# Mutating a nanobody against a bacterial DUF2249 domain-containing protein

The target, a DUF2249 domain-containing protein from bacteria: MAPEASTLDVREISPRERHPLIFQSFEDLTPGQSFTLVNDHDPKPLYYQLMAEHPGQAGWEYLESGPEVWQVRITRLAN

The starting nanobody (VHH), numbered sequentially along the chain: EVQLVESGGGVVQPGGSLRLSCVASRIDVSSSNMAWYRQTPGNQRDWLATIFRSGSILYADSVKGRFTVSRDNAKNTVYLQMNSLRPEDTALYYCRDFIRSYWGQGTLVTVSS

In silico complex, binder last:
């Protein structure tokens, strides 16, 4: 199965509903697993929130940096 | 290839109920995050609800309290129970996991008197 099996595309989701969905998706990962977030703008505010709420527990890797499509691999670290 | 087949749509009067089914193959719904979406012609797709592999469920505000997601692992099926239906619920309804490799036909729900 291809790596895209863990993609969460929120571009079609109302902005107010994105945060709870993304955070529950992170909390549902087992350590070492990841998903790719696909967004229509830079999700940098989410990065700061994720690092504050789950310090040392999240990996963050930009795969595509706009201007129209932003993709970030979000990993639950196994530490 | 993962395949998801939606069914159970139909025509219903306002205030009515329908239960949609999403039968999966090549994945286990119990170990996947499964979601329902809907779309009307010319509009963006709206996320409705997700059931996570842990059993946690999130709903969009527009359907919270009226729609319920469940799954039957023995049948590898996810359900969307829709109650108190309104004309604005008229749409094509799709199920998806985190994979967005293709769109099936969906199942059409029409709410009209």
């Amino acid at each position: 199965m291809a790596p895209e099996a863990s993609t969460l595309d929120v571009r079609e989701i109302s902005p107010r509903e994105r945060h709870p969905l993304i955070f529950q998706s992170f909390e549902d990962l087992t350590p070492g697993q990841s998903f790719t977030l696909v967004n229509d703008h830079d999700p940098k505010p989410l990065y700061y929130q994720l690092m504050a709420e789950h310090p040392g527990q999240a990996g963050w890797e930009y795969l595509e940096s706009g201007p129209e499509v932003w993709q970030v691999r979000i990993t639950r670290l196994a530490n | 290839e993962v395949q998801l087949v939606e069914s159970g749509g139909g025509v219903v009067q306002p205030g009515g109920s329908l239960r949609l089914s999403c039968v999966a193959s090549r994945i286990d719904v119990s170990s996947s995050n499964m979601a329902w979406y809907r779309q009307t012609p010319g509009n963006q797709r709206d996320w409705l609800a997700t059931i996570f592999r842990s059993g946690s469920i999130l709903y969009a505000d527009s359907v919270k309290g009226r729609f319920t997601v469940s799954r039957d692992n023995a049948k590898n099926t996810v359900y969307l129970q829709m109650n108190s239906l309104r004309p604005e619920d008229t749409a094509l309804y799709y199920c998806r996991d985190f994979i967005r490799s293709y769109w099936g036909q969906g199942t059409l729900v029409t709410v009209s008197s």

All structures and mutation effects here were computed from predicted complexes, not measured.

## Round 1

Combining p.Ser54Val in CDR2 with p.Phe98Leu in CDR3 was predicted to weaken binding. The binder's Ser54 had hydrogen-bonded to target Asp28, while Phe98 had rested on target Leu8 and paired backbones with Thr7. Losing a hydroxyl or an aromatic ring could each have hurt, but the variant could not be placed reliably.

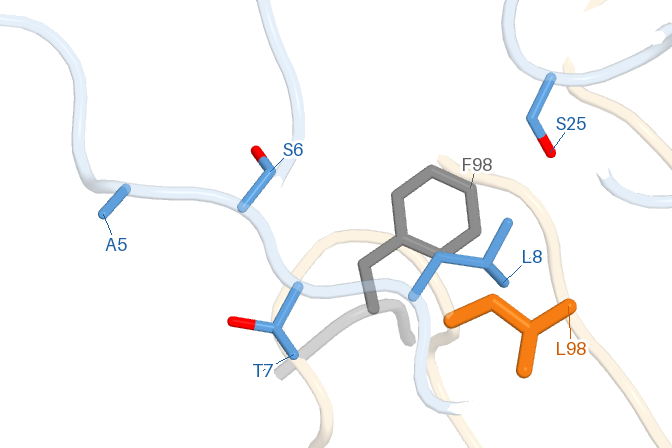
The binder's p.Phe98Leu near target Thr7, Leu8 and Ser25, with the old side chain gray, the new one orange and target residues blue. The close-ups each come from a single predicted structure, whose polar contacts are dashed; the text counts only contacts that most of the models share.

## Round 2

On its own, p.Ser54Gln ranked about level with the starting design and was not kept. Glutamine leaned against target Asp28 in place of serine's hydrogen bonds. Elsewhere, binder Arg96 gained a salt bridge to target Glu12, and binder Phe98 reached target Ile13. Serine's bonds appeared dispensable, or their loss was offset.

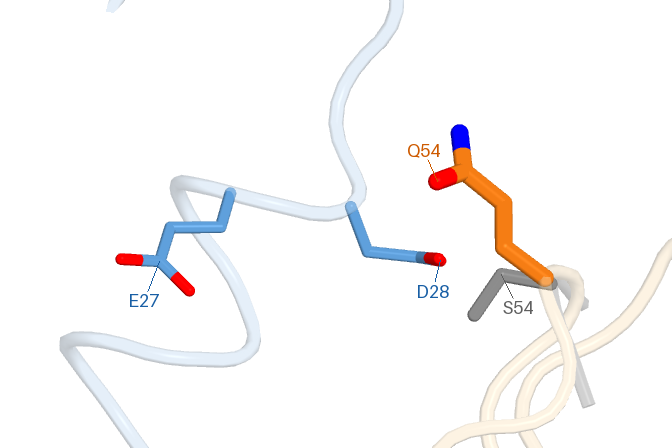
The binder's p.Ser54Gln beside target Glu27 and Asp28.

## Round 3

The CDR2 mutation p.Leu58Lys left predicted binding essentially unchanged, so the starting design stayed. Leucine had covered Pro20 and Leu21 on the target helix, whereas lysine lay along Leu21 and Gln24. Its long hydrocarbon stem may have stood in for leucine.

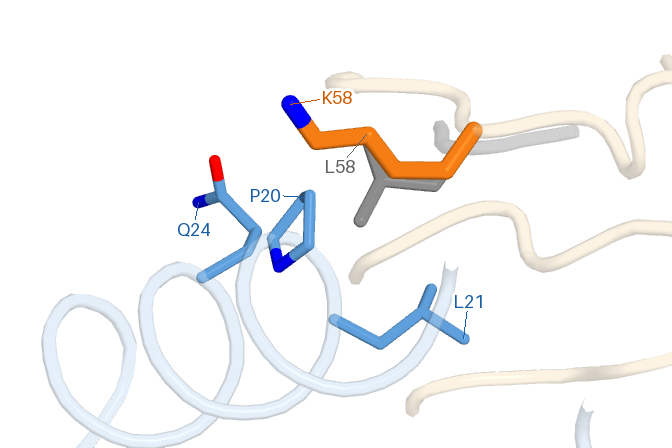
The binder's p.Leu58Lys with target Pro20, Leu21 and Gln24.

## Round 4

The calculation disfavored the CDR2 pair p.Phe52Lys and p.Leu58Phe. Binder Phe52 had spanned target Leu21, Gln24, Ser25 and Asp28, with Leu58 nearby on the same helix. No dependable binding arrangement emerged, and this round alone could not separate the two mutations.

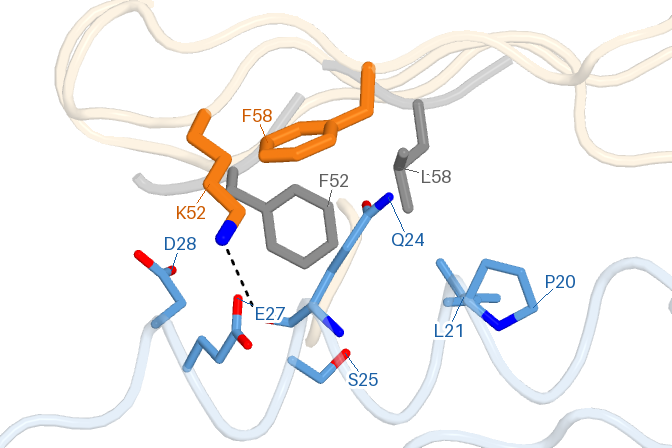
The binder's p.Phe52Lys and p.Leu58Phe near target Pro20, Leu21, Gln24, Ser25 and Asp28.

## Round 5

Tried alone, p.Leu58Phe was predicted to strengthen binding, and it became the best design so far. The ring kept leucine's contacts with target Pro20 and Leu21 and added Gln24, plausibly because a broad, flat side chain covers more of the helix. Binder Ser54 lost a hydrogen bond to target Asp28, but Phe98 picked up target Ile13. In the framework, Tyr37 settled against target Glu12 and Trp47 bonded to it backbone to backbone.

This result also pointed to p.Phe52Lys as the problem in round 4, where a flexible, charged side chain had replaced a well-packed ring.

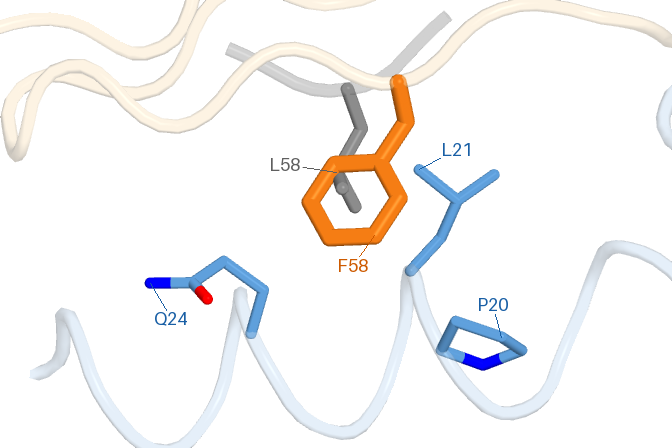
The binder's p.Leu58Phe with target Pro20, Leu21 and Gln24.

## Round 6

With p.Tyr59Asp in CDR2 and p.Phe98Val in CDR3, the design ranked far lower than the best so far. Binder Tyr59 had only grazed target Glu17, but Phe98 had nestled among target Leu8, Ile13 and Leu21. Valine may have been too small for that hydrophobic patch, and aspartate may have been repelled by Glu17. The modelled placement was too uncertain to check either idea.

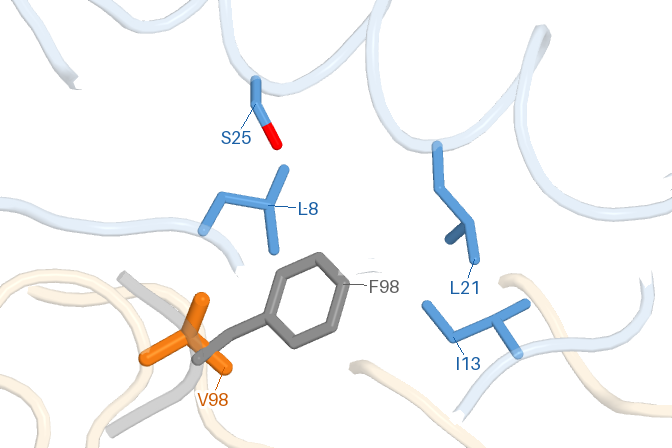
The binder's p.Phe98Val, laid onto the earlier design's pose, with target Leu8, Ile13, Leu21 and Ser25.

## Round 7

The CDR1 mutation p.Ser32Val made no real difference to the ranking and was set aside. Neither serine nor valine touched the target consistently. A salt bridge appeared between binder Arg100 and target Glu4, with no evident benefit.

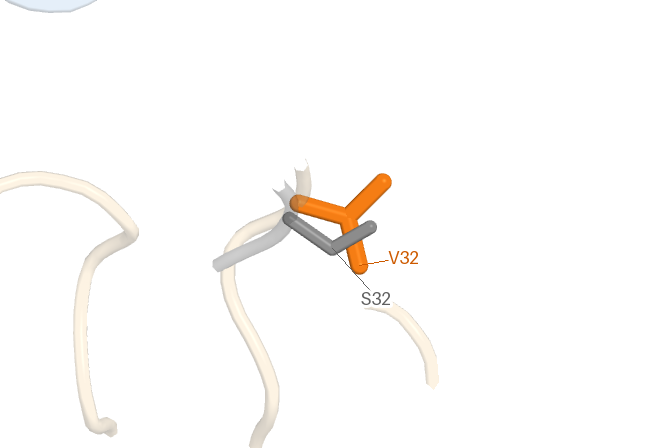
The binder's p.Ser32Val, with no target residue close enough to draw.

## Round 8

In CDR3, p.Arg100His was neither favored nor disfavored, and arginine was retained. It had only brushed Ala5 and Ser6 near the target's N-terminus, while histidine sat against Ser6. This peripheral position did not seem to need a full positive charge.

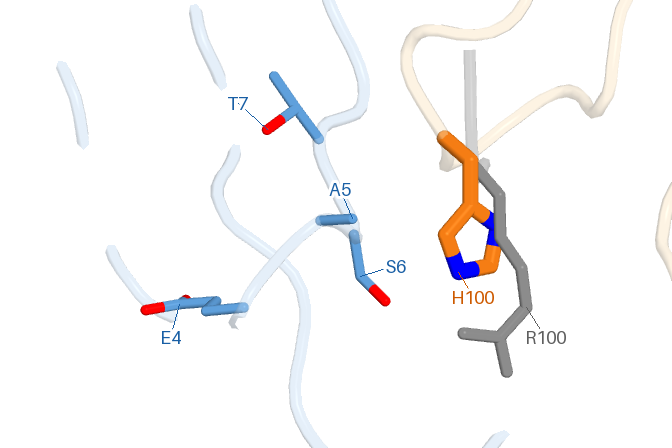
The binder's p.Arg100His beside target Glu4, Ala5, Ser6 and Thr7.

## Round 9

Together, p.Met34Ile in CDR1 and p.Phe58Ser in CDR2 made the design far less likely to bind, by the model. Binder Met34 had had no lasting target contact, whereas Phe58 had covered target Pro20, Leu21 and Gln24. A small, polar serine would leave much of that surface bare. However, no trustworthy complex was predicted, and an effect of isoleucine on the nanobody's core could not be excluded.

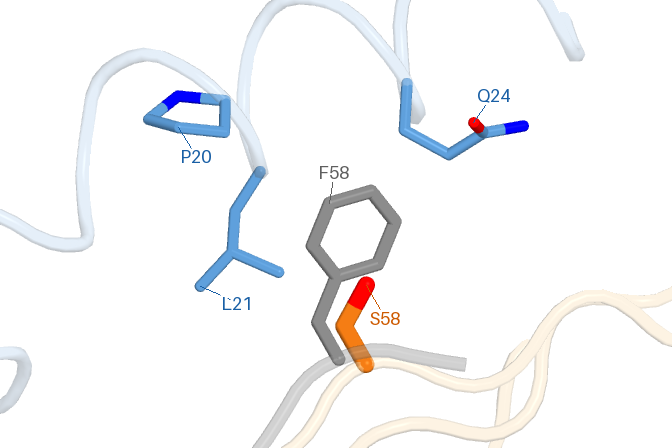
The binder's p.Phe58Ser near target Pro20, Leu21 and Gln24.

## Round 10

The pair p.Ser54His and p.Arg100His was strongly disfavored by the calculation. In the best design so far, binder Ser54 had hydrogen-bonded to target Gln24, and Arg100 had skimmed target Ala5 and Ser6. The variant found no convincing position on the target. Since p.Arg100His had been harmless alone, suspicion fell on His54 or on the combination. A rigid ring may fit less easily at position 54 than the flexible glutamine of round 2.

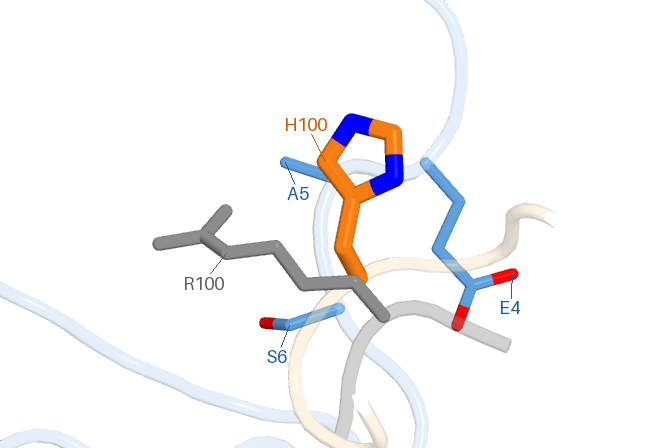
The binder's p.Arg100His near target Glu4, Ala5 and Ser6.

## Round 11

Pairing p.Ser32Val in CDR1 with p.Ile99Phe in CDR3 was predicted to strengthen binding greatly, and both mutations were carried forward. Binder Ile99 had lain against target Ser6 and Leu8, its backbone hydrogen-bonded to the target strand at Thr7. Phenylalanine preserved all of this and also reached target Ser25 and Phe35, apparently filling the space between strand and helix. The gain came even though binder Arg53 let go of target Asp28.

Binder Val32 still made no regular contact and had been neutral alone, so Phe99 was the likely source of the improvement.

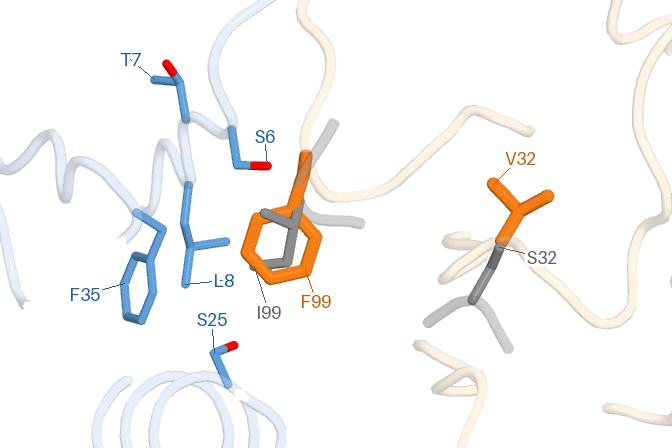
The binder's p.Ile99Phe and p.Ser32Val, with target Ser6, Thr7, Leu8, Ser25 and Phe35.

## Round 12

Two CDR1 mutations, p.Asn33Ser and p.Met34Leu, ranked higher and gave a new best design so far. Neither position engaged the target steadily before or after, so direct contacts did not explain the result. In CDR2, Arg53 regained its hydrogen bond to the backbone of target Asp28, and Ser54 bonded to that residue again. The pair may have helped position the neighboring loop, though neither mutation could be credited separately.

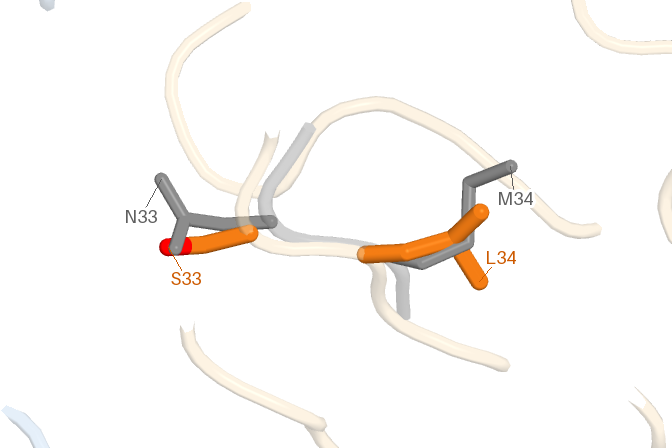
The binder's p.Asn33Ser and p.Met34Leu, with no target residue near enough to show.

## Round 13

Predicted binding weakened sharply with p.Phe52Ser and p.Ser54Lys, both in CDR2. They removed the ring lying across target Leu21, Gln24, Ser25 and Asp28, along with the serine bonded to Asp28. Although lysine could in principle pair with that aspartate, the model produced no credible complex. Losing Phe52 echoed round 4, but Lys54 may have shared the blame.

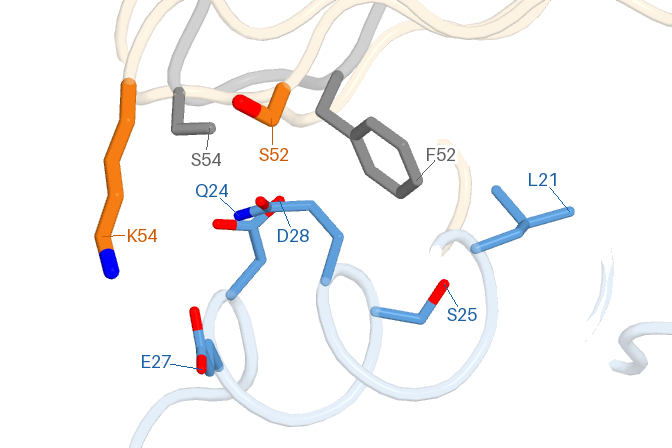
The binder's p.Phe52Ser and p.Ser54Lys near target Leu21, Gln24, Ser25, Glu27 and Asp28.

## Round 14

The CDR3 mutation p.Phe99Met ranked lower than the best design so far. Methionine kept the backbone bond to target Thr7 and still touched Ser6, Leu8 and Phe35, but no longer reached Ser25. Binder Trp47 also lost its backbone bond to target Glu12. Hydrophobicity alone seemed insufficient, and the ring's breadth and rigidity probably mattered.

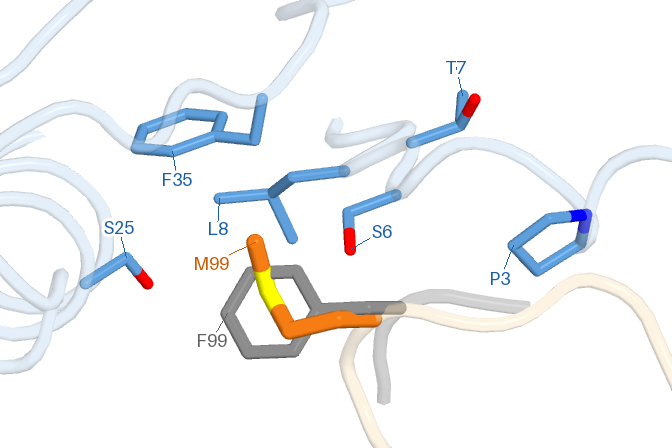
The binder's p.Phe99Met among target Ser6, Thr7, Leu8, Ser25 and Phe35.

## Round 15

The model judged the design with p.Phe58Leu in CDR2 and p.Phe99Leu in CDR3 much less likely to bind. Binder Leu58 kept target Pro20 and Leu21 but lost Gln24. Binder Leu99 held on to target Ser6, Thr7 and Leu8 but fell short of Ser25 and Phe35. The Trp47 bond to target Glu12 and the Phe98 contact with target Ile13 also disappeared. Both leucines gave up surface that the rings had covered, so both probably contributed.

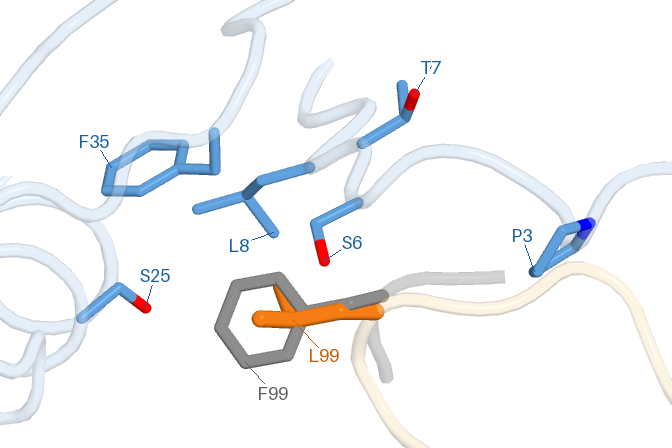
The binder's p.Phe99Leu among target Ser6, Thr7, Leu8, Ser25 and Phe35.

## Round 16

In CDR2, p.Phe52Tyr with p.Ser54Asn was disfavored. Tyrosine kept phenylalanine's helix contacts and added hydrogen bonds to target Ser25 and the backbone of Leu21. Asparagine gave up serine's bond to target Asp28 and hardly met Gln24 or Asp28, while binder Phe99 slipped off target Phe35. Fitting in the tyrosine hydroxyl may have disturbed nearby packing, or asparagine may have suited the loop poorly. Either way, the new hydrogen bonds brought no net gain.

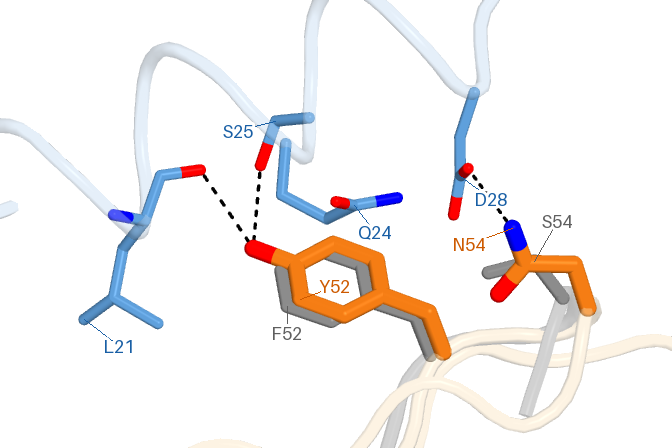
The binder's p.Phe52Tyr and p.Ser54Asn with target Leu21, Gln24, Ser25 and Asp28.

## Round 17

The CDR2 mutation p.Arg53Ile had little effect on predicted binding and was not adopted. Arginine's hydrogen bond to the backbone of target Asp28 gave way to a glancing contact, while binder Arg100 formed a salt bridge with target Glu4. As in round 11, the Arg53 bond looked expendable.

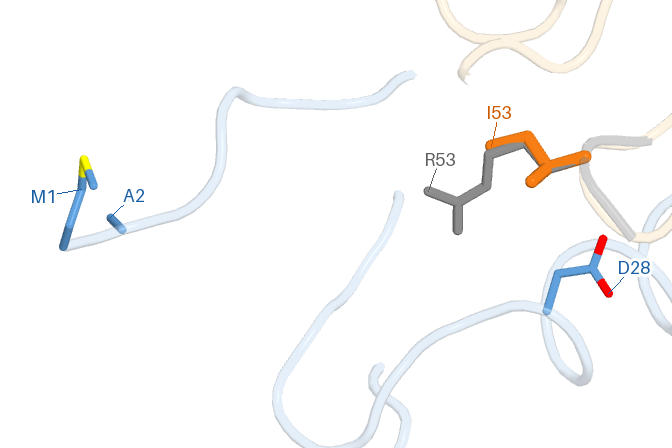
The binder's p.Arg53Ile near target Met1, Ala2 and Asp28.

## What this target wants from a binder

The best design overall came from round 12 and ranked far higher than the start, with a confidently predicted interface. It carried p.Ser32Val, p.Asn33Ser, p.Met34Leu, p.Leu58Phe and p.Ile99Phe.

Its sequence: EVQLVESGGGVVQPGGSLRLSCVASRIDVSSVSLAWYRQTPGNQRDWLATIFRSGSIFYADSVKGRFTVSRDNAKNTVYLQMNSLRPEDTALYYCRDFFRSYWGQGTLVTVSS

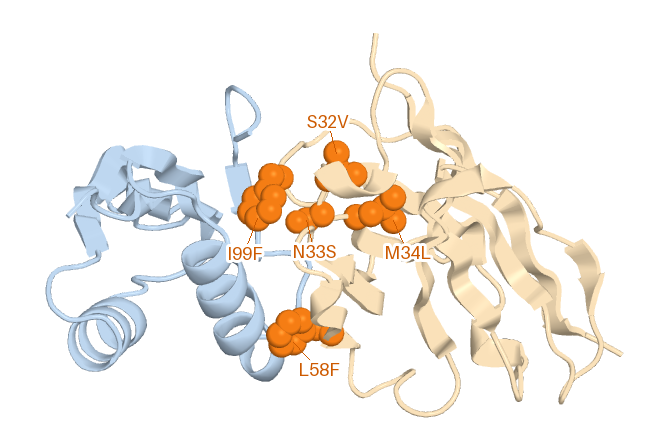
The whole final complex, with the target pale blue, the binder pale orange and side chains that differ from the start as orange spheres.

The predictions favored aromatic coverage of the target's helix and neighboring strand. Binder Phe52 and Phe58 lay along the helix around Leu21 and Gln24, and Phe98 covered target Leu8, Ile13 and Leu21. Phe99 reached target Ser25 and Phe35 while its backbone paired with Thr7. The evidence for phenylalanine was clearest at positions 58 and 99, since 52 and 98 were only ever changed alongside another residue. Framework Tyr37 and Trp47, never mutated, completed the interface around target Glu12, Ile13 and Glu17.

At the edges, the calculation tolerated replacing binder Arg53 or Arg100. Serine was the safest choice at binder position 54, where glutamine was neutral and other substitutions appeared only in lower-ranking pairs. In CDR1, Ser33 with Leu34 was favored despite making no steady contact.

The predictions argued against shrinking any of the four phenylalanines, and against counting on extra hydrogen bonds or salt bridges to make up for lost packing.